Designing a minibinder for an IrrE N-terminal-like domain-containing protein

The target is an IrrE N-terminal-like domain-containing protein from Pseudomonadota.

Target sequence: MNENFNNAPDLLDYLKESKAFELKASVDVDQIATMLGIRVEEDFSLELRGVVGEISFNNEIPTVRINPVKNSYAPRRRFTLAHEIGHYCLHSAQSKTGFTDSMKSMSRTESYWDVRESEANNFAAQLLMPKDLIIAEGKKCIDSYKERTGEKGISAGVFIEAMADTFEVSSKAMEYRLKNIGIVK

Starting binder: MTKEEVLERALQRAETQIGYYEDMYGEDDEEIEELYDEFAEYINENRDAVLKAFEKQGVDTSDETDVLKMLFKLLREGGAEAVKELIKNS

A model of the two together, with the target as the first chain:
Amino acid sequence: MNENFNNAPDLLDYLKESKAFELKASVDVDQIATMLGIRVEEDFSLELRGVVGEISFNNEIPTVRINPVKNSYAPRRRFTLAHEIGHYCLHSAQSKTGFTDSMKSMSRTESYWDVRESEANNFAAQLLMPKDLIIAEGKKCIDSYKERTGEKGISAGVFIEAMADTFEVSSKAMEYRLKNIGIVK
Amino acid sequence: MTKEEVLERALQRAETQIGYYEDMYGEDDEEIEELYDEFAEYINENRDAVLKAFEKQGVDTSDETDVLKMLFKLLREGGAEAVKELIKNS
Repeated sequence: MNENFNNAPDLLDYLKESKAFELKASVDVDQIATMLGIRVEEDFSLELRGVVGEISFNNEIPTVRINPVKNSYAPRRRFTLAHEIGHYCLHSAQSKTGFTDSMKSMSRTESYWDVRESEANNFAAQLLMPKDLIIAEGKKCIDSYKERTGEKGISAGVFIEAMADTFEVSSKAMEYRLKNIGIVK
Repeated sequence: MTKEEVLERALQRAETQIGYYEDMYGEDDEEIEELYDEFAEYINENRDAVLKAFEKQGVDTSDETDVLKMLFKLLREGGAEAVKELIKNS
């Protein structure tokens, strides 16, 4: 079951319309993997290769393997899984045997400057932090902060932390996302 | 978007690549950060020359992905120094 989606919004629309997926902050990325027929496994052997996560097609079943040593922090694990879902959606059709079936694991240094890796990271950010949810939850965050504190506004730092908590992503991931969509400088 | 805006977005995307991987690996990579910082500084100080050089290489400067591919190539080749060489040869 290999479906090609051009971006995370298209995947989310499909899941909402065809699979009754409930889109909320935080986005249930494990359920998304299940709905796509993706098996998710913890694999301690990835630590020996310095790999955070990977996807492969063993016996035609897409399988994401997550390095538990690198992913004990749940927001990081969620991003790792979303990244591999990005490869599933964007890159599996570009290889007749699957993206990771080339079996060349990229080192961390090689990954920084690879367009497919960048596409997977961007997909992950969009999947976990959908623009419409960011806008809606951001308004709630600002209103709640003003009501609770009496302040007239909220600093970018406080906003980023609160939004990261709401979406269950790291503060770094949320900061980059907010910059990318133009909410924060 | 103007080609200058496309370049700015592609640079931002390259920067976020560092941030996502530092977050995923749980540790900072100071050498990559310095490489990127020098690279971005040079590009921002020489935008017109950089865009002209990209266009001479056949880069579609209206396409963020195509610009990003060239940025990544230059980062792999040495960052700011690779950009200087590209401009000299264009």

All structures and binding outcomes here are computed predictions, not measurements.

1. Q: Binder Gln17, in helix 1, hydrogen-bonds to target Asn121 and the Ser111 backbone and rests against Tyr112 and Ser118. What is the predicted binding consequence of p.Gln17Asn?

A: Improvement. Asn17 keeps both bonds and adds one to the target's Tyr112 backbone. The shorter amide may fit this polar site more neatly. This candidate becomes the running best.

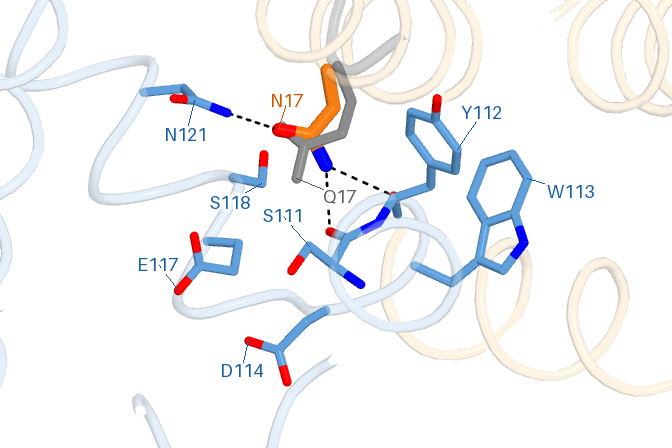
Binder p.Gln17Asn (old side chain gray, new orange) with target residues in blue, including Ser111, Tyr112 and Asn121. Only one of the repeated predictions is pictured each time, with dashes for its possible hydrogen bonds; the text follows the consensus of the predictions, so the two can differ.

2. Q: In binder helix 4, Leu68 grazes target Ser118 and Leu75 lies against Trp113. What happens to predicted binding with p.Leu68Glu/p.Leu75Phe?

A: It deteriorates sharply. Glu68 hydrogen-bonds to target Ser118 and Phe75 still meets Trp113, so the contacts do not explain the loss. Added charge or bulk might disturb the binder's own packing.

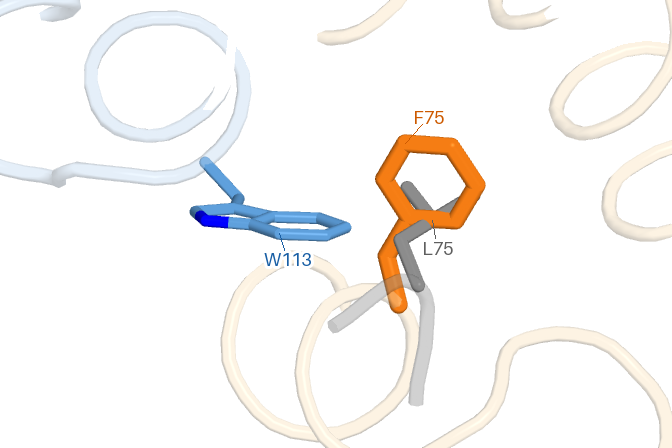
Binder p.Leu75Phe beside target Trp113.

3. Q: Binder Tyr20 contacts target Phe79, Asn121, Ala173 and Tyr176; Tyr25 contacts Gly50, Val52 and Arg108; Phe72 covers Trp113, Asp114, Val115 and Ser118; and Leu75 meets Trp113. Is p.Tyr20Phe/p.Tyr25His/p.Phe72Tyr/p.Leu75Met predicted to harm or help the complex?

A: Neither; roughly neutral. Phe20, Tyr72 and Met75 preserve the packing, Tyr72 adds a hydrogen bond to target Ser118, and His25 retains only Val52. The rings at 20 and 72 probably matter more than their hydroxyls. The running best stays.

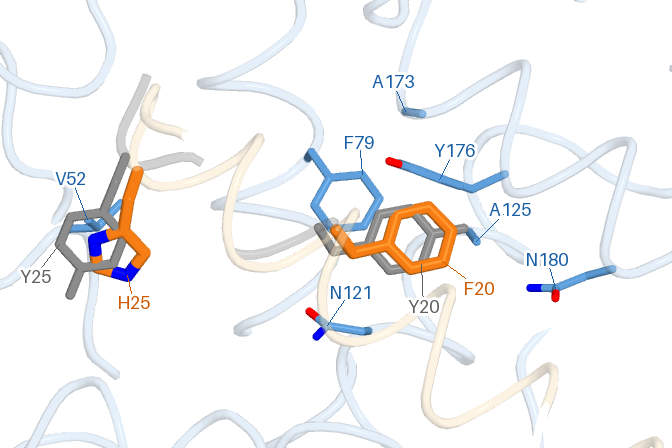
Binder p.Tyr20Phe/p.Tyr25His with target Val52, Phe79 and Tyr176.

4. Q: Binder Asn17 bonds to target Ser111, Tyr112 and Asn121; Tyr25 contacts Gly50, Val52 and Arg108; Lys69 touches Val115; and Leu75 meets Trp113. Is p.Asn17Gln/p.Tyr25Phe/p.Lys69Arg/p.Leu75Met predicted to bind better than the running best?

A: No, it is the poorer binder. Gln17, Arg69 and Met75 keep their partners, but Phe25 trades target Gly50 and Arg108 for Met103. Undoing the earlier gain at 17 may contribute, although Gln17 makes the same hydrogen bonds here.

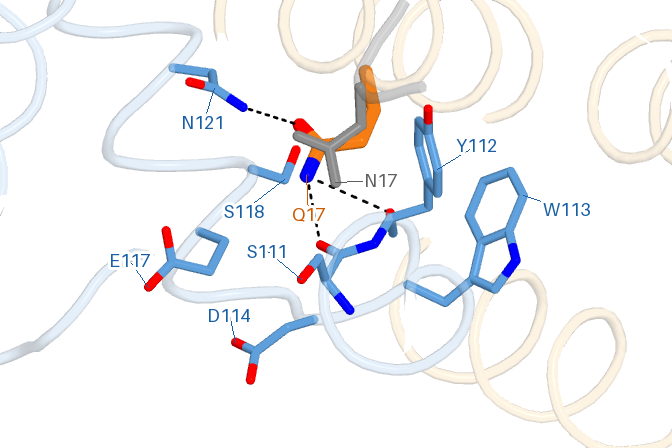
Binder p.Asn17Gln with target Ser111, Tyr112 and Asn121.

5. Q: Binder Glu22, in helix 1, forms a salt bridge with target Lys172. Following p.Glu22Asp, how does predicted binding compare with the running best?

A: It is comparable. The shorter acid pairs with target Arg108 instead and hydrogen-bonds to Tyr112, apparently an even exchange. It is not retained.

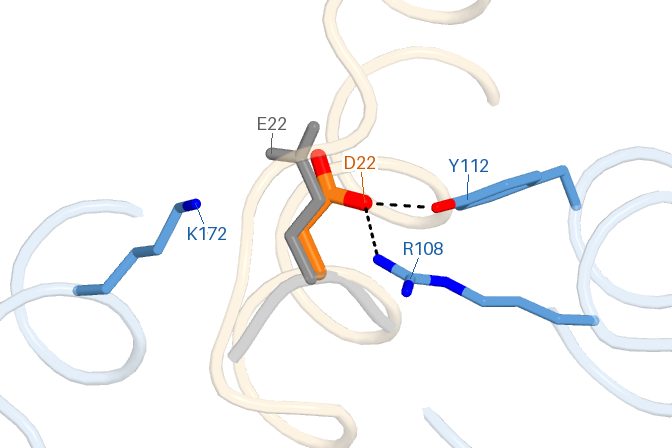
Binder p.Glu22Asp with target Arg108, Tyr112 and Lys172.

6. Q: Binder Leu68 skims target Ser118, and Phe72 spans Trp113, Asp114, Val115 and Ser118. What verdict describes the predicted effect of p.Leu68Glu/p.Phe72Ile on binding?

A: Decline. Glu68 bonds to target Ser118, while Ile72 and binder Arg13 lose their respective contact and hydrogen bond with it. Losing the broad ring may hurt, but Glu68, now in two poorer candidates, is also suspect.

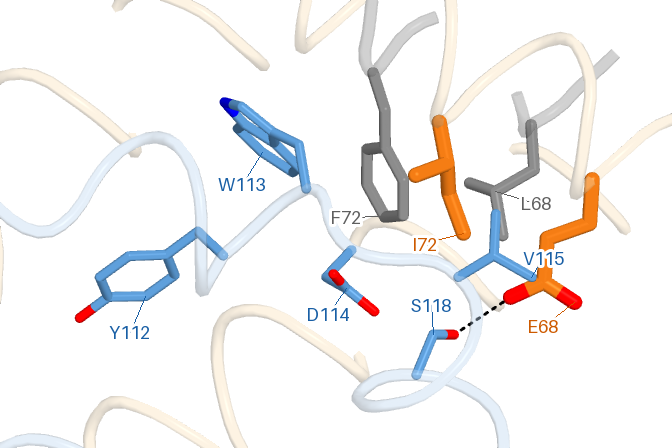
Binder p.Leu68Glu/p.Phe72Ile with target Trp113, Val115 and Ser118.

7. Q: Binder loop residue Glu27 forms a salt bridge and a backbone hydrogen bond with target Arg108, and Ile32 in helix 2 touches Tyr112 and Trp113. What happens to binding with p.Glu27Arg/p.Ile32Leu?

A: It probably deteriorates. Leu32 keeps both aromatic partners, but Arg27 puts positive charge beside target Arg108, and binder Asp28 loses its salt bridge with target Lys172. Repulsion is the likeliest cause.

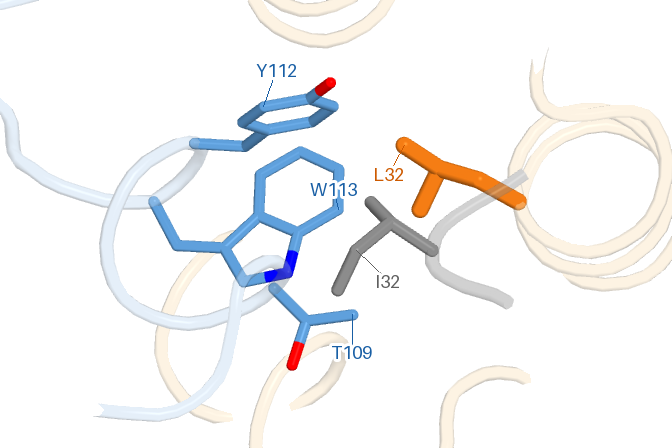
Binder p.Ile32Leu with target Tyr112 and Trp113.

8. Q: Binder Gln12, in helix 1, hydrogen-bonds to the backbone of target Lys179. Is p.Gln12Tyr expected to harm or help the complex?

A: Neither. Tyr12 bonds to the target's Tyr176 backbone instead and leans on Tyr176 and Asn180, which may offset the lost bond. The running best is unchanged.

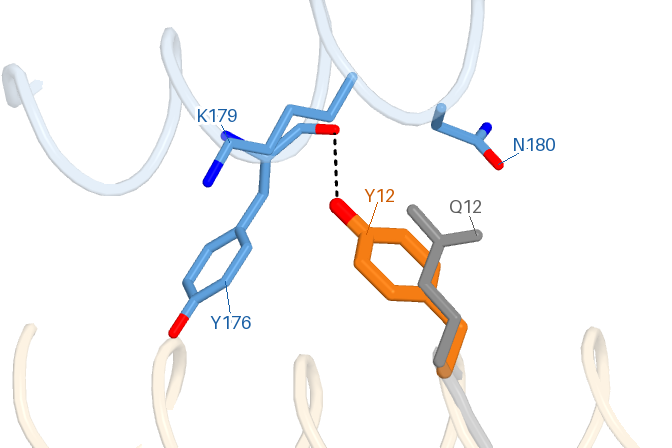
Binder p.Gln12Tyr with target Tyr176, Lys179 and Asn180.

9. Q: Binder Asp23 engages target Arg76, Ser170 and Lys172; Asp29 bonds to Tyr112; Leu68 brushes Ser118; and Phe72 covers Trp113 and its neighbours. Is p.Asp23Ser/p.Asp29Glu/p.Leu68Pro/p.Phe72Val predicted to bind better than the running best?

A: No, far worse. The complex cannot be modelled reliably, so new contacts are unknown. Proline may disrupt helix 4, and the smaller residues at 23 and 72 may weaken two contact patches.

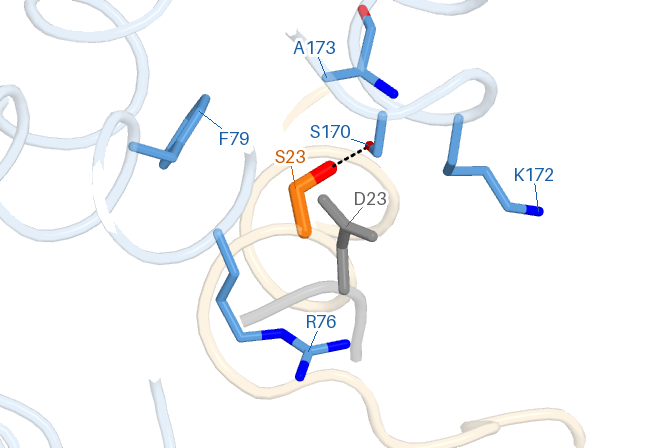
Binder p.Asp23Ser with target Arg76, Ser170 and Lys172.

10. Q: Binder Asn44, in helix 2, has no consistent contact with the target. Following p.Asn44Arg, how does predicted binding compare with the running best?

A: It is comparable. Arg44 also stays clear of the target, which probably explains the indifference. It is not kept.

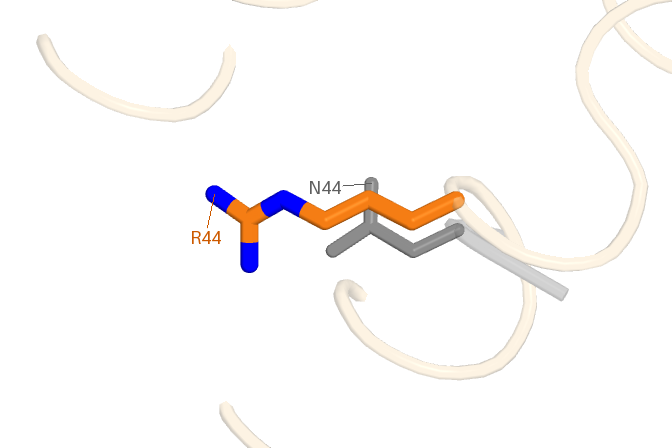
Binder p.Asn44Arg, with no target residue near enough to draw.

11. Q: Binder Asn17 bonds to target Ser111, Tyr112 and Asn121; Met24 touches Phe79; and Glu22 and Asp28 both pair with Lys172. What is the predicted binding consequence of p.Asn17Leu/p.Glu22Gln/p.Met24Ala/p.Asp28Arg?

A: Decline, and a large one. Leu17 lies against target Trp113 and Glu117 without hydrogen bonds, Ala24 touches Val52, and Gln22 and Arg28 find no stable partner. Losing the polar network and both salt bridges plausibly explains it, though no mutation is isolated.

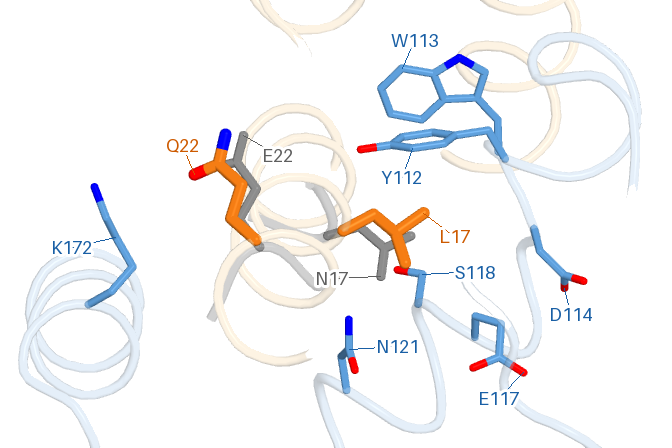
Binder p.Asn17Leu/p.Glu22Gln with target Trp113, Glu117, Asn121 and Lys172.

12. Q: Binder Glu22 pairs with target Lys172, while Tyr25 bonds to the Gly50 backbone and rests on Val52 and Arg108. What happens to binding with p.Glu22Lys/p.Tyr25Thr?

A: It probably deteriorates. Lys22 touches only target Tyr112, and Thr25 only Met103. A positive charge likely suits the surroundings of target Lys172 and Arg108 poorly, and threonine lacks the ring's reach.

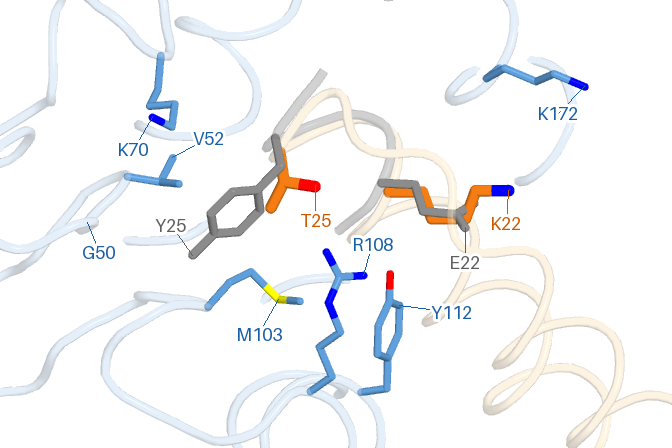
Binder p.Glu22Lys/p.Tyr25Thr with target Val52, Met103, Tyr112 and Lys172.

13. Q: Binder Tyr21, in helix 1, contacts target Ser111 and Tyr112 and hydrogen-bonds to Glu117; Ile32 touches Tyr112 and Trp113. Is p.Tyr21Met/p.Ile32Val predicted to harm or help the complex?

A: Help. Met21 keeps only target Tyr112, and Val32 keeps both partners. The contacts do not explain the gain, though smaller side chains might settle more easily around Tyr112. Both mutations enter the running best.

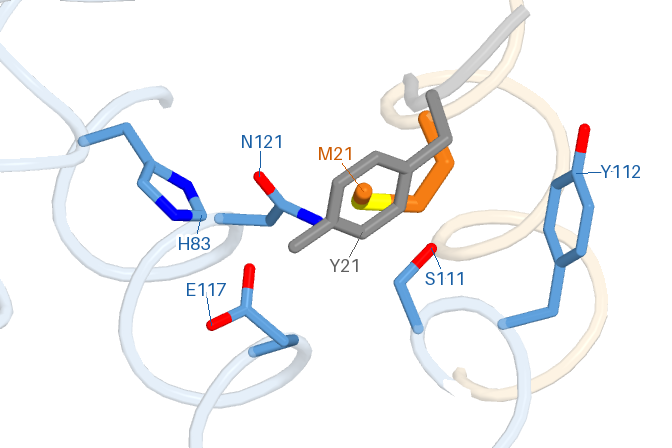
Binder p.Tyr21Met with target Ser111, Tyr112 and Glu117.

14. Q: Binder Arg13, in helix 1, hydrogen-bonds to target Ser118, and Leu75 meets Trp113. Is p.Arg13Asn/p.Leu75Met predicted to bind better than the running best?

A: No, they are on par. Asn13 only grazes target Asn180, while Met75 stays on Trp113, joined by binder Tyr36. The Ser118 bond seems dispensable here. Neither mutation is adopted from this candidate.

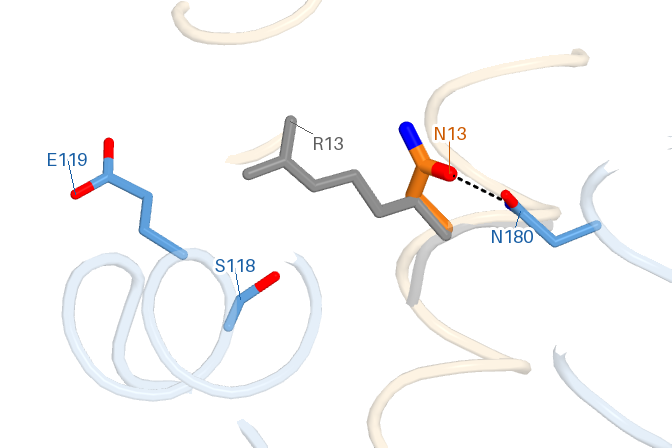
Binder p.Arg13Asn with target Ser118, Glu119 and Asn180.

15. Q: Binder Gln12 bonds to the backbone of target Lys179, Arg13 bonds to Ser118, Thr16 touches Tyr176, and Glu22 contacts Tyr112 and pairs with Lys172. Following p.Gln12Leu/p.Arg13Asn/p.Thr16Ser/p.Glu22Gln, how does predicted binding compare with the running best?

A: It is better. Leu12 nestles against target Lys179 and Asn180, Asn13 bonds to Ser118 and Asn122, Ser16 adds a bond to Asn180, and Gln22 hydrogen-bonds to Lys172. Binder Glu15 also gains a bond to target Tyr176. Shorter polar side chains may let helix 1 seat more snugly, but the credit is shared. All four are carried forward.

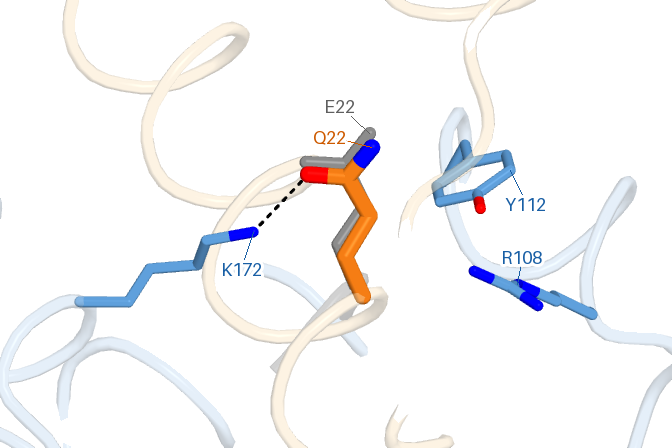
Binder p.Glu22Gln with target Arg108, Tyr112 and Lys172.

16. Q: Binder Asn17 bonds to target Ser111, Tyr112 and Asn121; Tyr20 contacts Phe79, Asn121, Ala125, Ala173 and Tyr176; Leu68 skims Ser118; and Thr65 has no regular partner. What verdict describes the predicted effect of p.Asn17Gly/p.Tyr20Gln/p.Thr65Val/p.Leu68Met on binding?

A: Decline, a steep one. Gly17 loses its hydrogen bonds, and Gln20 no longer reaches target Ala125 or Tyr176. Contacts at 65 and 68 are unchanged, so the loss probably arises in helix 1, which glycine may also destabilize.

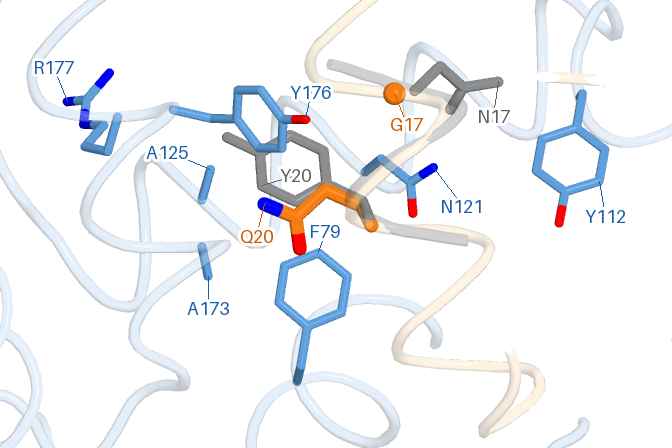
Binder p.Asn17Gly/p.Tyr20Gln with target Phe79, Asn121 and Tyr176.

17. Q: Binder Asn17 hydrogen-bonds to target Asn121 and the backbones of Ser111 and Tyr112. What happens to predicted binding with p.Asn17Leu alone?

A: It deteriorates sharply. Leu17 lies against target Ser118, Asn121 and Asn122, with just a backbone bond to Asn121. Binder Asn13 and Glu15 lose their hydrogen bonds too. Since leucine is close to asparagine in size, the missing amide is the likely cause.

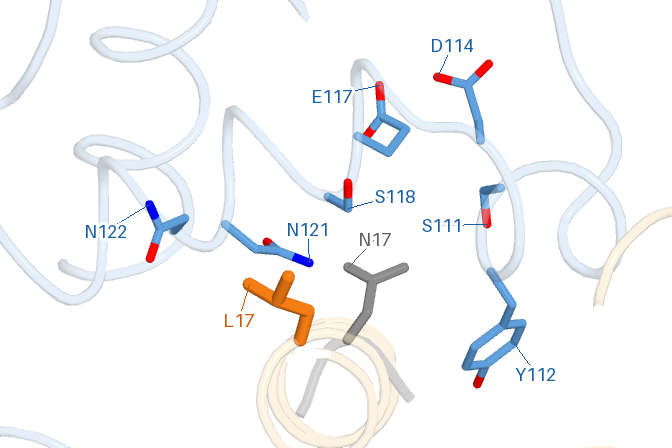
Binder p.Asn17Leu with target Ser111, Tyr112, Ser118 and Asn121.

18. Q: Binder Met21 rests on target Ser111 and Tyr112. Is p.Met21Ile expected to harm or help the complex?

A: Neither; roughly neutral. Ile21 touches the same pair, suggesting that either medium-sized hydrophobic side chain serves. Met21 stays.

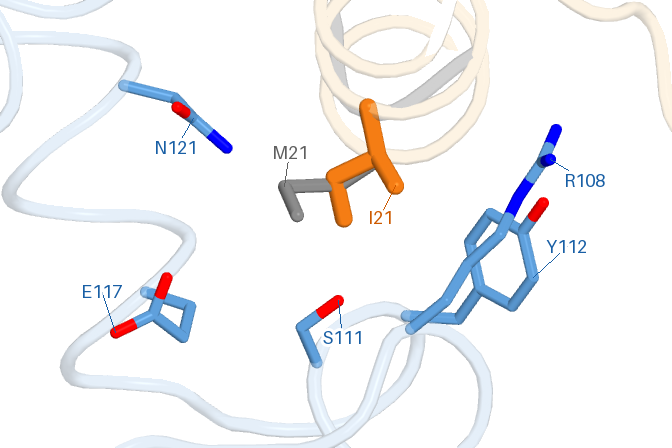
Binder p.Met21Ile with target Ser111 and Tyr112.

The overall best is candidate 15, which carries p.Gln12Leu/p.Arg13Asn/p.Thr16Ser/p.Gln17Asn/p.Tyr21Met/p.Glu22Gln/p.Ile32Val. It is predicted to bind far better than the starting design, with a confidently modelled interface.

Final binder: MTKEEVLERALLNAESNIGYMQDMYGEDDEEVEELYDEFAEYINENRDAVLKAFEKQGVDTSDETDVLKMLFKLLREGGAEAVKELIKNS

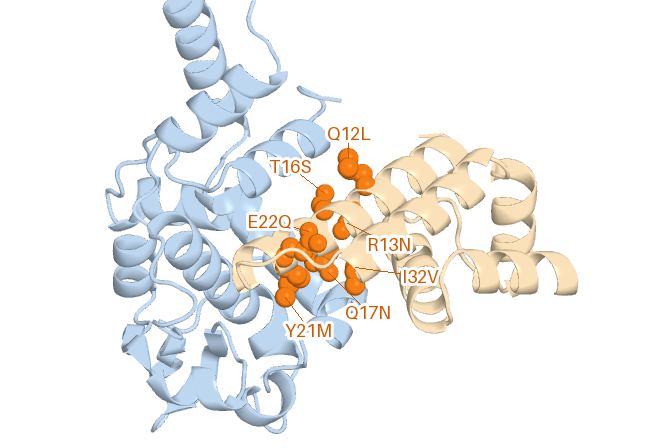
The final complex, with the target pale blue, the binder pale orange and side chains that differ from the start as orange spheres.

The predictions favor an interface led by binder helix 1. Position 17 has the clearest preference: asparagine, bonding to target Asn121 and the Ser111 and Tyr112 backbones. Position 20 appears to suit an aromatic ring against target Phe79, Ala173 and Tyr176. Leu12, Asn13, Ser16 and Gln22 are favored as a group.

Around target Tyr112 and Trp113, the predictions favor hydrophobic cover from binder Ile18, methionine or isoleucine at 21, Val32, a ring at 72, and leucine or methionine at 75. Binder Met24 and Tyr25 cover target Val52, while the acids at 23, 27 and 28 complement the target's basic Arg76, Arg108 and Lys172.

The main thing to avoid is leucine at binder position 17. On weaker evidence from combined mutations, the predictions also disfavor glycine there, positive charge at 22, 27 or 28, loss of the rings at 20, 25 or 72, and glutamate or proline at 68.